# Design review of an antibody Fv against a Rap1a domain protein

The target is the Rap1a immunity protein domain-containing protein from Glaciimonas immobilis.

Target sequence (residues cited without a prefix): MQLLKFSLAAIFFILMSGESSADGGNIYYSGNNLMRWIGSDDRINASRPTGGDFLDSGTLIGYVTGSSDAFSGYLFCPPSGATVGQLMAVTKKYVSDRPARWNESASDLVIDALKDAFPCAKRK

Starting Fv (heavy chain H: and light chain L:, each numbered sequentially): VH: EVQLVESGGGLVQPGGSLRLSCAASGFTSKYATIHWVRQAPGKGLEWVASILSYDDDTYYADSVKGRFTISADTSKNTAYLQMNSLRAEDTAVYYCAREIIVGKRLTGNYWGQGTLVTVSS VL: DIQMTQSPSSLSASVGDRVTITCRASQSIDNILAWYQQKPGKAPKLLIYSYNKLKSGVPSRFSGSRSGTDFTLTISSLQPEDFATYYCQQFYPGLGSTFGQGTKVEIK

Structure prediction before any mutation:
């Protein structure tokens, strides 16, 4: 009884101290999350996808298109003919090619991918 | 509440230099665009320069390109305008402004009270 | 290069009048156009963004509209505190920024 209580308390403290929420500015997803979602999205096209693969693919699509909706025409400028598939392809290649950055913020990686592919035109 | 305070204005001879500062207190955002806008006495508003906080991309009006440099120090919540090779036509009140746009919606627009720069022999 | 031609340069009006100020873009722009009010010795104050969206705290007598490259600020019933200079502004990162020349609204 006592050993079990101490073991459970130690597990809870480790879990709670592993999740710092006291920092200014939260990062919920990283490049590692993007790579998991990318791997799942690739499986939909190649072999027997699972329900989790469809969820991850949908999460990736939502994350990429959400970032595009938030900053399109401001931080990057996709042309009027750019498709969701093109945004996805650009993002998947950019992130997959940069394993040294997989610990960075997912949103920063998506923004940087789209900015690299679709810089806003300079008019001066 | 965000407040912006410009400083560093004053009297300078033609060909001289000044550095303006724009200190922010309160909320800051890495997605903000920081602007310098000037107004010559009795004249309208003229955009001078902008910097995107996200990646430090900079943009300049043709009238100041090559002479002025905008920069930002996020650790001090401060933006700067280095003005070199000053001319009489640079005489103005210089405002700093911060804008935050998300989803084509303006979520922040803040202006300082201005600092006077006079370029005169 | 985008130019913003603002008209009129000045106008005289009485309290209660409907006032219309126009800004024309030299080429098609996105909906990122703002209207500012400025009083002497003060920084500009944002009234309207995205050509027709009223900033929080701005009275509903202010409104904005668009027809093609023509943008309009309307004050439906002019109040004593509305005597000021008004500017339109186009801004987009990568494109630079441009202000109209301003419209001074004076009491008749």
């Amino acid at each position: 009884m006592q050993l079990l209580k101490f073991s459970l308390a130690a597990i809870f403290f480790i879990l709670m101290s592993g999740e710092s929420s006291a920092d200014g500015g939260n990062i919920y997803y990283s490049g590692n999350n993007l790579m998991r979602w990318i791997g799942s999205d690739d499986r939909i096209n190649a072999s027997r996808p699972t329900g989790g693969d469809f969820l991850d693919s949908g999460t990736l699509i939502g994350y990429v298109t959400g970032s595009s909706d938030a900053f399109s025409g401001y931080l990057f400028c996709p042309p009027s003919g750019a498709t969701v598939g093109q945004l996805m392809a650009v993002t998947k290649k950019y992130v997959s090619d940069r394993p040294a950055r997989w610990n960075e913020s997912a949103s920063d990686l998506v923004i940087d991918a789209l900015k690299d592919a679709f810089p806003c035109a300079k008019r001066k | 509440e965000v407040q912006l305070v410009e400083s560093g204005g004053g009297l300078v001879q033609p060909g001289g230099s000044l550095r303006l500062s724009c200190a922010a207190s309160g909320f800051t955002s890495k997605y903000a665009t920081i602007h310098w806008v000037r107004q010559a006495p009795g004249k309208g508003l003229e955009w001078v320069a902008s910097i995107l906080s996200y990646d430090d991309d900079t943009y300049y009006a043709d009238s100041v390109k090559g002479r002025f440099t905008i920069s930002a120090d996020t650790s001090k919540n401060t933006a700067y305008l280095q003005m070199n090779s000053l001319r009489a036509e640079d005489t103005a009140v210089y405002y700093c402004a911060r804008e935050i746009i998300v989803g084509k919606r303006l979520t922040g627009n803040y202006w300082g009270q201005g600092t006077l720069v006079t370029v005169s022999s | 290069d985008i130019q913003m031609t603002q008209s009129p340069s000045s106008l005289s009006a009485s309290v209660g009048d409907r006032v219309t100020i126009t800004c024309r873009a030299s080429q098609s722009i996105d909906n990122i156009l703002a209207w500012y009010q400025q009083k002497p010795g003060k920084a500009p104050k944002l009234l309207i963004y995205s050509y027709n969206k009223l900033k929080s705290g701005v009275p509903s007598r202010f409104s904005g509209s668009r027809s093609g490259t023509d943008f309009t600020l309307t004050i439906s019933s002019l109040q004593p505190e509305d005597f000021a200079t008004y500017y339109c502004q186009q801004f987009y990162p990568g494109l630079g920024s441009t202000f109209g020349q301003g419209t001074k609204v004076e009491i008749k």

All structures and outcomes here come from computed predictions, not from measurements.

1. The first mutant swaps H:Lys30 to Arg, H:Asp55 to Asn and H:Ile101 to Leu, one in each heavy-chain CDR. It underperforms the starting design in silico by a large margin. Originally, H:Lys30 and H:Asp55 form salt bridges with the target's Asp108 and Lys115, respectively, and H:Ile101 rests against Tyr74. Asn removes a complementary charge, but the mutant cannot be placed reliably, and no single swap can be blamed.

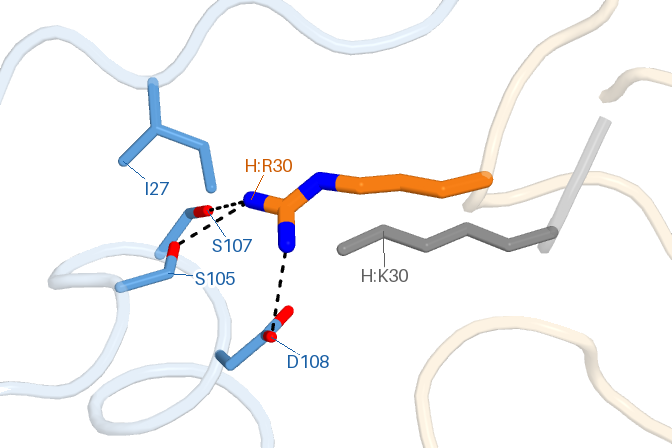
H:Lys30 to Arg is shown near Ile27, Ser105, Ser107 and Asp108, with the old side chain gray, the new one orange and target residues blue. The close-ups each come from a single predicted structure, whose polar contacts are dashed; the text counts only contacts that most of the models share.

2. H:Thr33 to Val in CDR-H1 is paired with H:Asp55 to Asn. The predicted effect is strongly negative. Val lacks the hydroxyl with which H:Thr33 hydrogen-bonds to Tyr74, and Asn cannot keep the salt bridge to Lys115. Either loss could matter, though there is no trustworthy model of the complex to check.

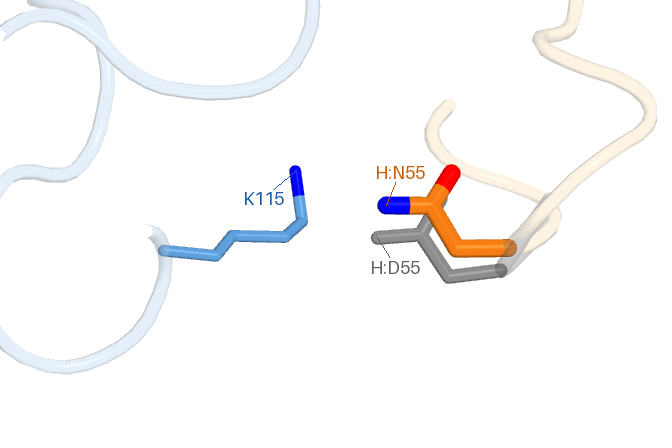
H:Asp55 to Asn is shown beside Lys115, with the mutant overlaid on the earlier pose.

3. H:Gly103 to Ser in CDR-H3 comes with L:Pro93 to Ser in CDR-L3. This mutant is predicted to improve binding and becomes the best design so far. H:Ser103 keeps the main-chain hydrogen bond with Ala70, while L:Ser93 touches Cys120 as well as Tyr74. The binder shifts, bringing H:Phe27 against Asp23 and H:Leu52 against Leu75. Replacing Gly and Pro changes backbone freedom, which may let the loops settle more favorably.

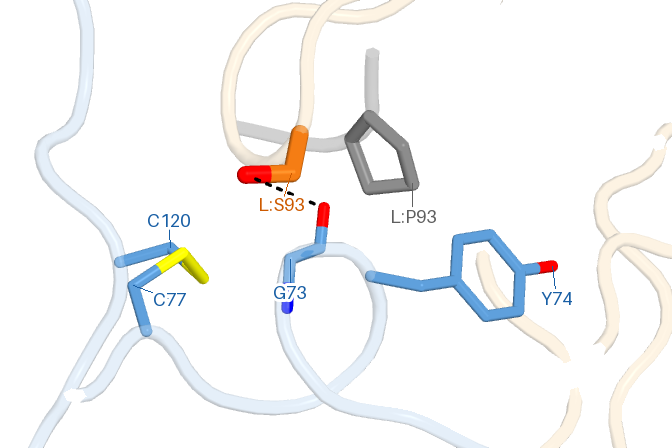
L:Pro93 to Ser is shown among Gly73, Tyr74, Cys77 and Cys120, with the old binder overlaid on the new pose.

4. This mutant swaps H:Tyr31 to Phe in CDR-H1 and H:Ser53 to Leu in CDR-H2. It is superior by the score, and both swaps are kept. H:Phe31 retains the hydrophobic contacts with Phe71, Leu75 and Ile111 and the backbone hydrogen bond to Tyr74, but leaves Asp23. Neither residue at H:53 steadily meets the target, and L:Ser93 loses its packing against Tyr74 as the binder moves. These contacts do not clearly explain the gain.

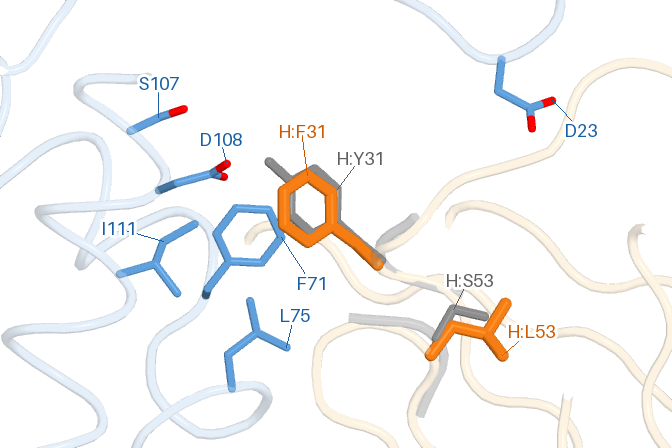
H:Tyr31 to Phe and H:Ser53 to Leu are shown with target residues including Asp23, Phe71, Leu75 and Ile111.

5. In CDR-H1, H:Thr28 to Ile accompanies H:Phe31 to Tyr. The predicted effect is about neutral, so neither is adopted. H:Ile28 gives up a glancing contact with Asp23, and H:Tyr31 makes the same contacts as Phe despite a shift in pose. The ring therefore seems to matter more than its hydroxyl.

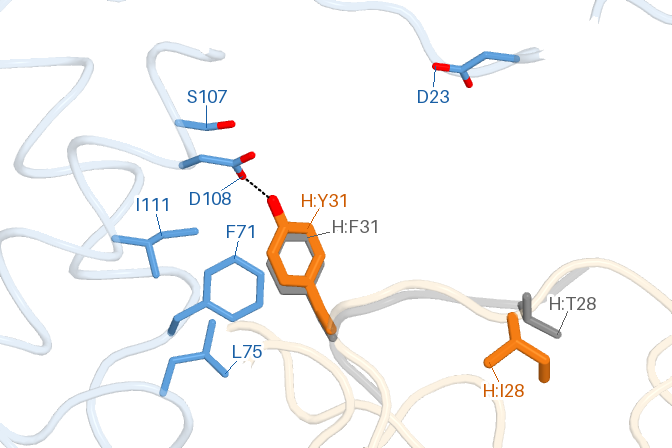
H:Phe31 to Tyr and H:Thr28 to Ile are shown with target residues including Asp23, Phe71, Leu75 and Ile111.

6. L:Leu95 to Pro is tried alone in CDR-L3. It is predicted to impair binding and is not kept. Leu lies against Lys122 and Arg123, whereas Pro finds no lasting contact. H:Asp57 gains a salt bridge to Lys115, but H:Asp62 loses one to Lys124 and H:Phe31 loses its backbone bond to Tyr74. In this setting, the losses appear to outweigh the gain.

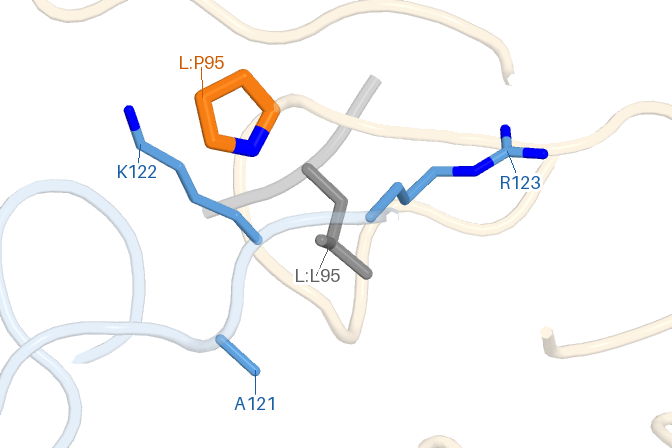
L:Leu95 to Pro is shown near Ala121, Lys122 and Arg123.

7. H:Asp55 to Glu in CDR-H2 is combined with L:Gly94 to Asp in CDR-L3. By the score, the mutant is far inferior to the best design so far. Glu keeps the charge that pairs with Lys115 but is longer, while Asp adds bulk and charge where Gly skims Gly73, Tyr74 and Cys120 through Lys122. Poor fit at either site is plausible, but no dependable pose emerges.

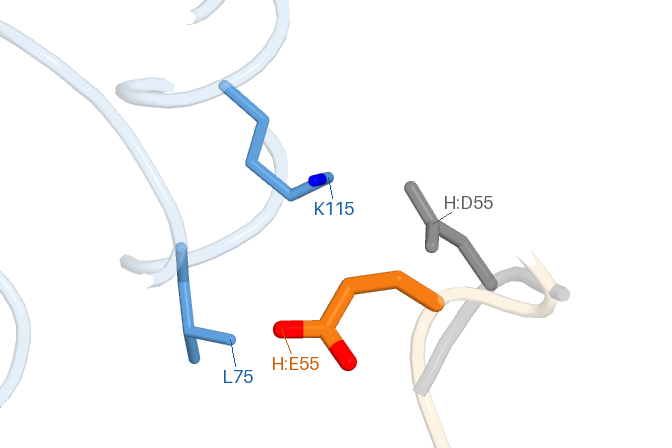
H:Asp55 to Glu is shown near Leu75 and Lys115, with the mutant overlaid on the earlier pose.

8. The swaps are H:Tyr54 to His in CDR-H2 and H:Ile101 to Leu in CDR-H3. Together they are predicted to impair binding severely. H:Tyr54 contacts Ile111 and Lys115 and hydrogen-bonds to Asp112, a span the smaller His may not cover. Leu changes the branching presented to Tyr74. The mutant's placement is uncertain, so both explanations are tentative.

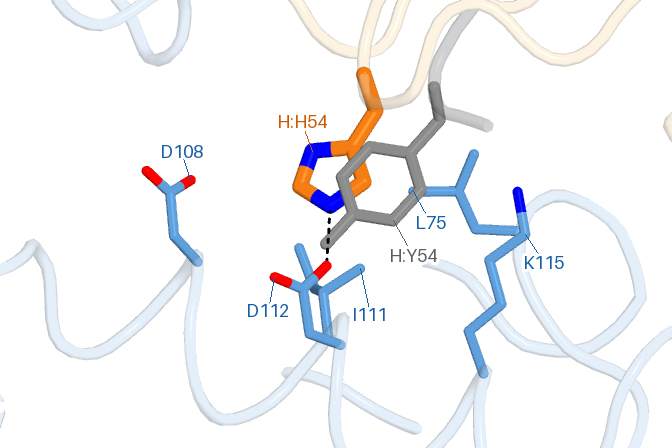
H:Tyr54 to His is shown with Leu75, Asp108, Ile111, Asp112 and Lys115.

9. Within CDR-H3, H:Glu99 to Phe joins H:Gly108 to Ser. The mutant outperforms the best design so far in silico and replaces it. Glu only grazes Tyr74, whereas H:Phe99 hydrogen-bonds to it through the backbone; H:108 has no stable contact before or after. H:Thr33 trades its side-chain hydrogen bond to Tyr74 for packing, and H:Asp57 gains a salt bridge to Lys115. The benefit may come from a reshaped loop, since the new ring shows no packing against the target.

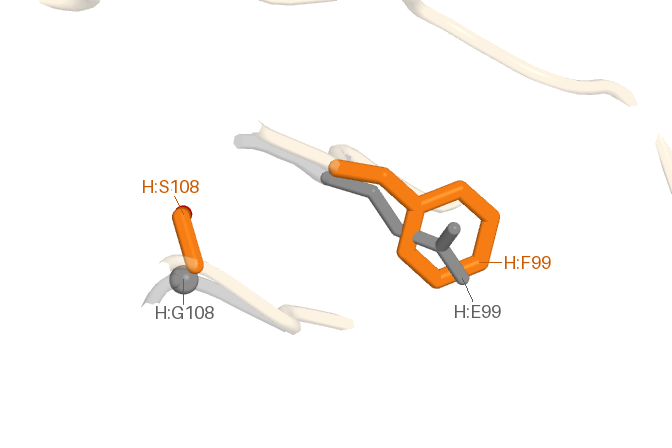
H:Glu99 to Phe and H:Gly108 to Ser are shown with the old binder overlaid on the new pose.

10. H:Thr33 to Leu is paired with H:Arg98 to Gln at the base of CDR-H3. The predicted effect is negative, and both are dropped. H:Leu33 keeps the packing and backbone bond to Tyr74, and neither residue at H:98 steadily engages the target. The binder shifts, perhaps to accommodate the larger Leu, but the contacts leave the cause open.

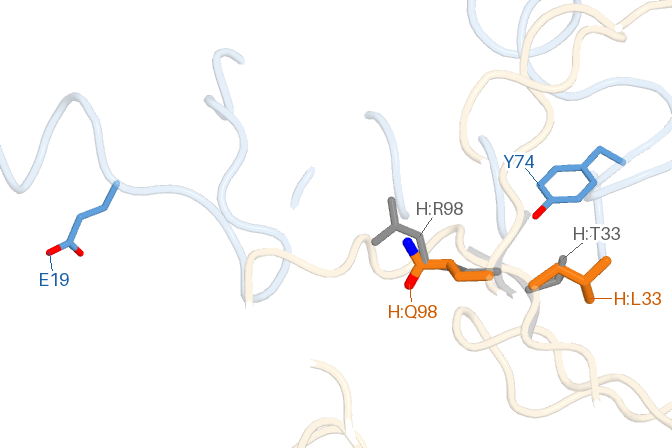
H:Thr33 to Leu and H:Arg98 to Gln are shown with Glu19 and Tyr74.

11. H:Ile101 to Ala is the only swap here. It underperforms in silico and is discarded. Ala still touches Tyr74, and in the altered pose H:Lys65 gains a hydrogen bond to the backbone of Lys124. A methyl group probably covers the Tyr74 ring less well than Ile does.

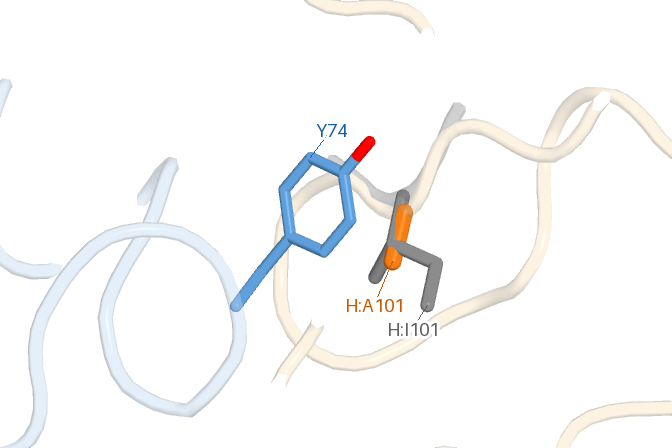
H:Ile101 to Ala is shown beside Tyr74.

12. H:Ser29 to Phe in CDR-H1 comes with H:Ile101 to Val. The score marks this mutant as far inferior. Val shortens a side chain that rests on Tyr74, and Phe adds bulk where Ser has no regular target contact. Ala alone at H:101 costs less, which suggests that Phe contributes, although no reliable structure is available to confirm it.

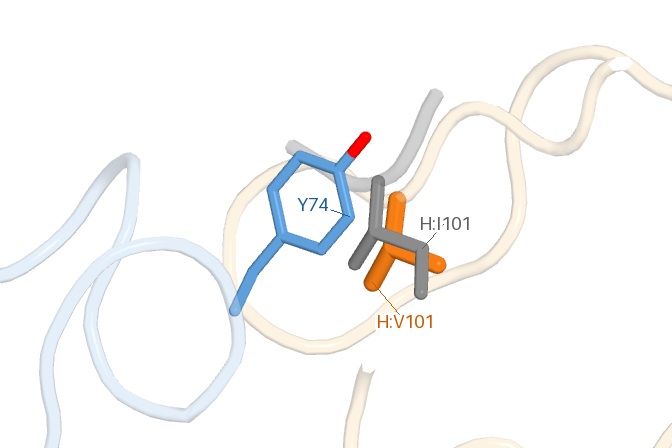
H:Ile101 to Val is shown beside Tyr74, with the mutant overlaid on the earlier pose.

13. This mutant combines H:Phe31 to Tyr, H:Thr33 to Ser and L:Leu95 to Pro. The predicted effect is positive, and all three carry forward. H:Tyr31 keeps Phe71 and its backbone bond to Tyr74 but leaves Leu75 and Ile111. H:Ser33 adds a side-chain hydrogen bond to Tyr74, against which L:Pro95 and H:Leu52 now also pack. H:Asp57 settles against Lys115, and H:Tyr59 against Cys120. Unlike in mutant 6, L:Leu95 has no steady contact to lose, which may explain why Pro is tolerated here.

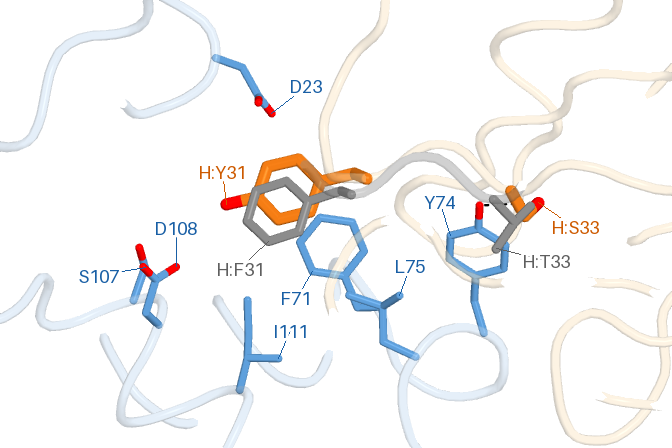
H:Phe31 to Tyr and H:Thr33 to Ser are shown with target residues including Phe71, Tyr74, Leu75 and Ile111.

14. In CDR-L3, L:Tyr92 to Arg accompanies L:Ser93 to Lys. The mutant is comparable by the score and is not adopted. L:Tyr92 packs against and hydrogen-bonds to Arg123, whereas Arg puts a second positive charge beside it. L:Lys93, like Ser, only brushes Gly73, Cys77, Cys120 and Ala121. The contacts do not explain why the apparent repulsion costs so little.

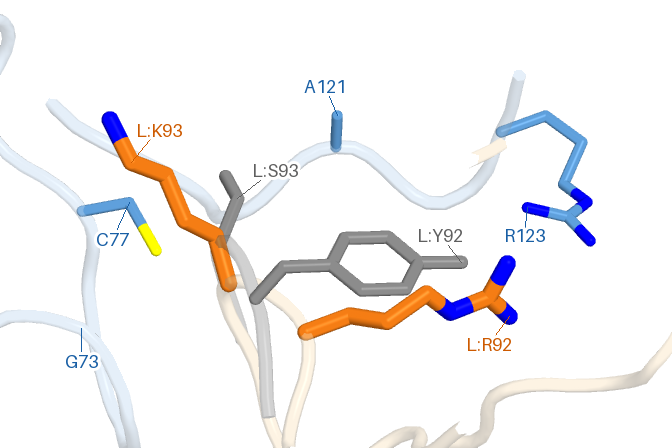
L:Ser93 to Lys and L:Tyr92 to Arg are shown with Gly73, Cys77, Ala121 and Arg123.

15. L:Ile29 to Thr is tried alone in CDR-L1. It is predicted to improve binding and is kept. Neither side chain holds a target contact, yet the backbones of L:Tyr92 and L:Ser93 gain hydrogen bonds to Arg123, which loses its salt bridge with L:Asp1. H:Tyr31 also regains Leu75. The effect is presumably indirect, perhaps through an adjustment of neighboring CDR-L3.

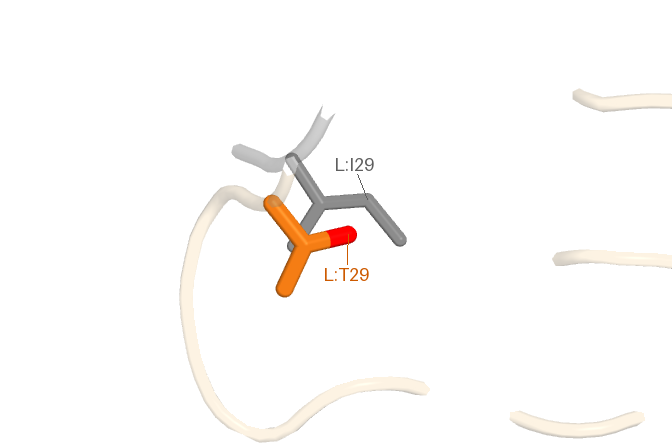
L:Ile29 to Thr is shown in close-up.

Mutant 15 is the best design overall. It far outperforms the start in silico, and its interface is modelled with confidence. It carries H:Thr33 to Ser, H:Ser53 to Leu, H:Glu99 to Phe, H:Gly103 to Ser, H:Gly108 to Ser, L:Ile29 to Thr, L:Pro93 to Ser and L:Leu95 to Pro.

Final sequence: VH: EVQLVESGGGLVQPGGSLRLSCAASGFTSKYASIHWVRQAPGKGLEWVASILLYDDDTYYADSVKGRFTISADTSKNTAYLQMNSLRAEDTAVYYCARFIIVSKRLTSNYWGQGTLVTVSS VL: DIQMTQSPSSLSASVGDRVTITCRASQSTDNILAWYQQKPGKAPKLLIYSYNKLKSGVPSRFSGSRSGTDFTLTISSLQPEDFATYYCQQFYSGPGSTFGQGTKVEIK

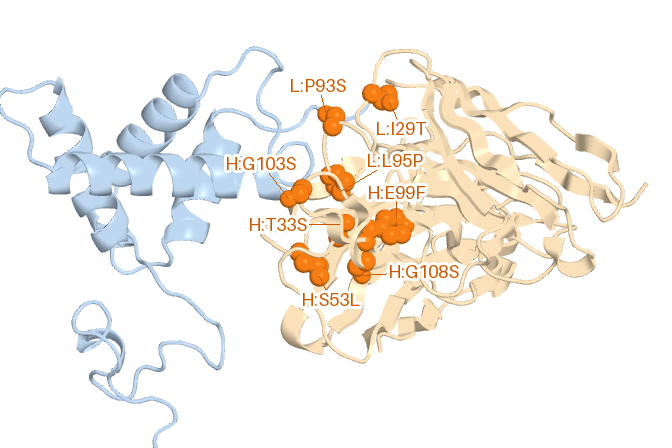
The final complex is shown with the target pale blue, the binder pale orange and side chains that differ from the start as orange spheres.

The predictions favor a binder that surrounds Tyr74, with Ile at H:101, a small hydroxyl side chain at H:33, and nonpolar contacts from H:Leu52 and, in a suitable context, L:Pro95. An aromatic ring at H:31 covers Phe71 and Leu75. Along the target helix, the favored pairings are H:Lys30 with Asp108, H:Tyr54 with Ile111 and Asp112, and H:Asp55 and H:Asp57 with Lys115. The CDR-L3 backbone holds Arg123, apparently helped by Thr at L:29.

The predictions argue against trimming H:Ile101 to Ala. They also suggest avoiding other replacements of H:Ile101, changes to H:Tyr54, H:Asp55 or L:Gly94, a nonpolar residue at H:33 and bulk at H:29, although that evidence comes only from combined swaps.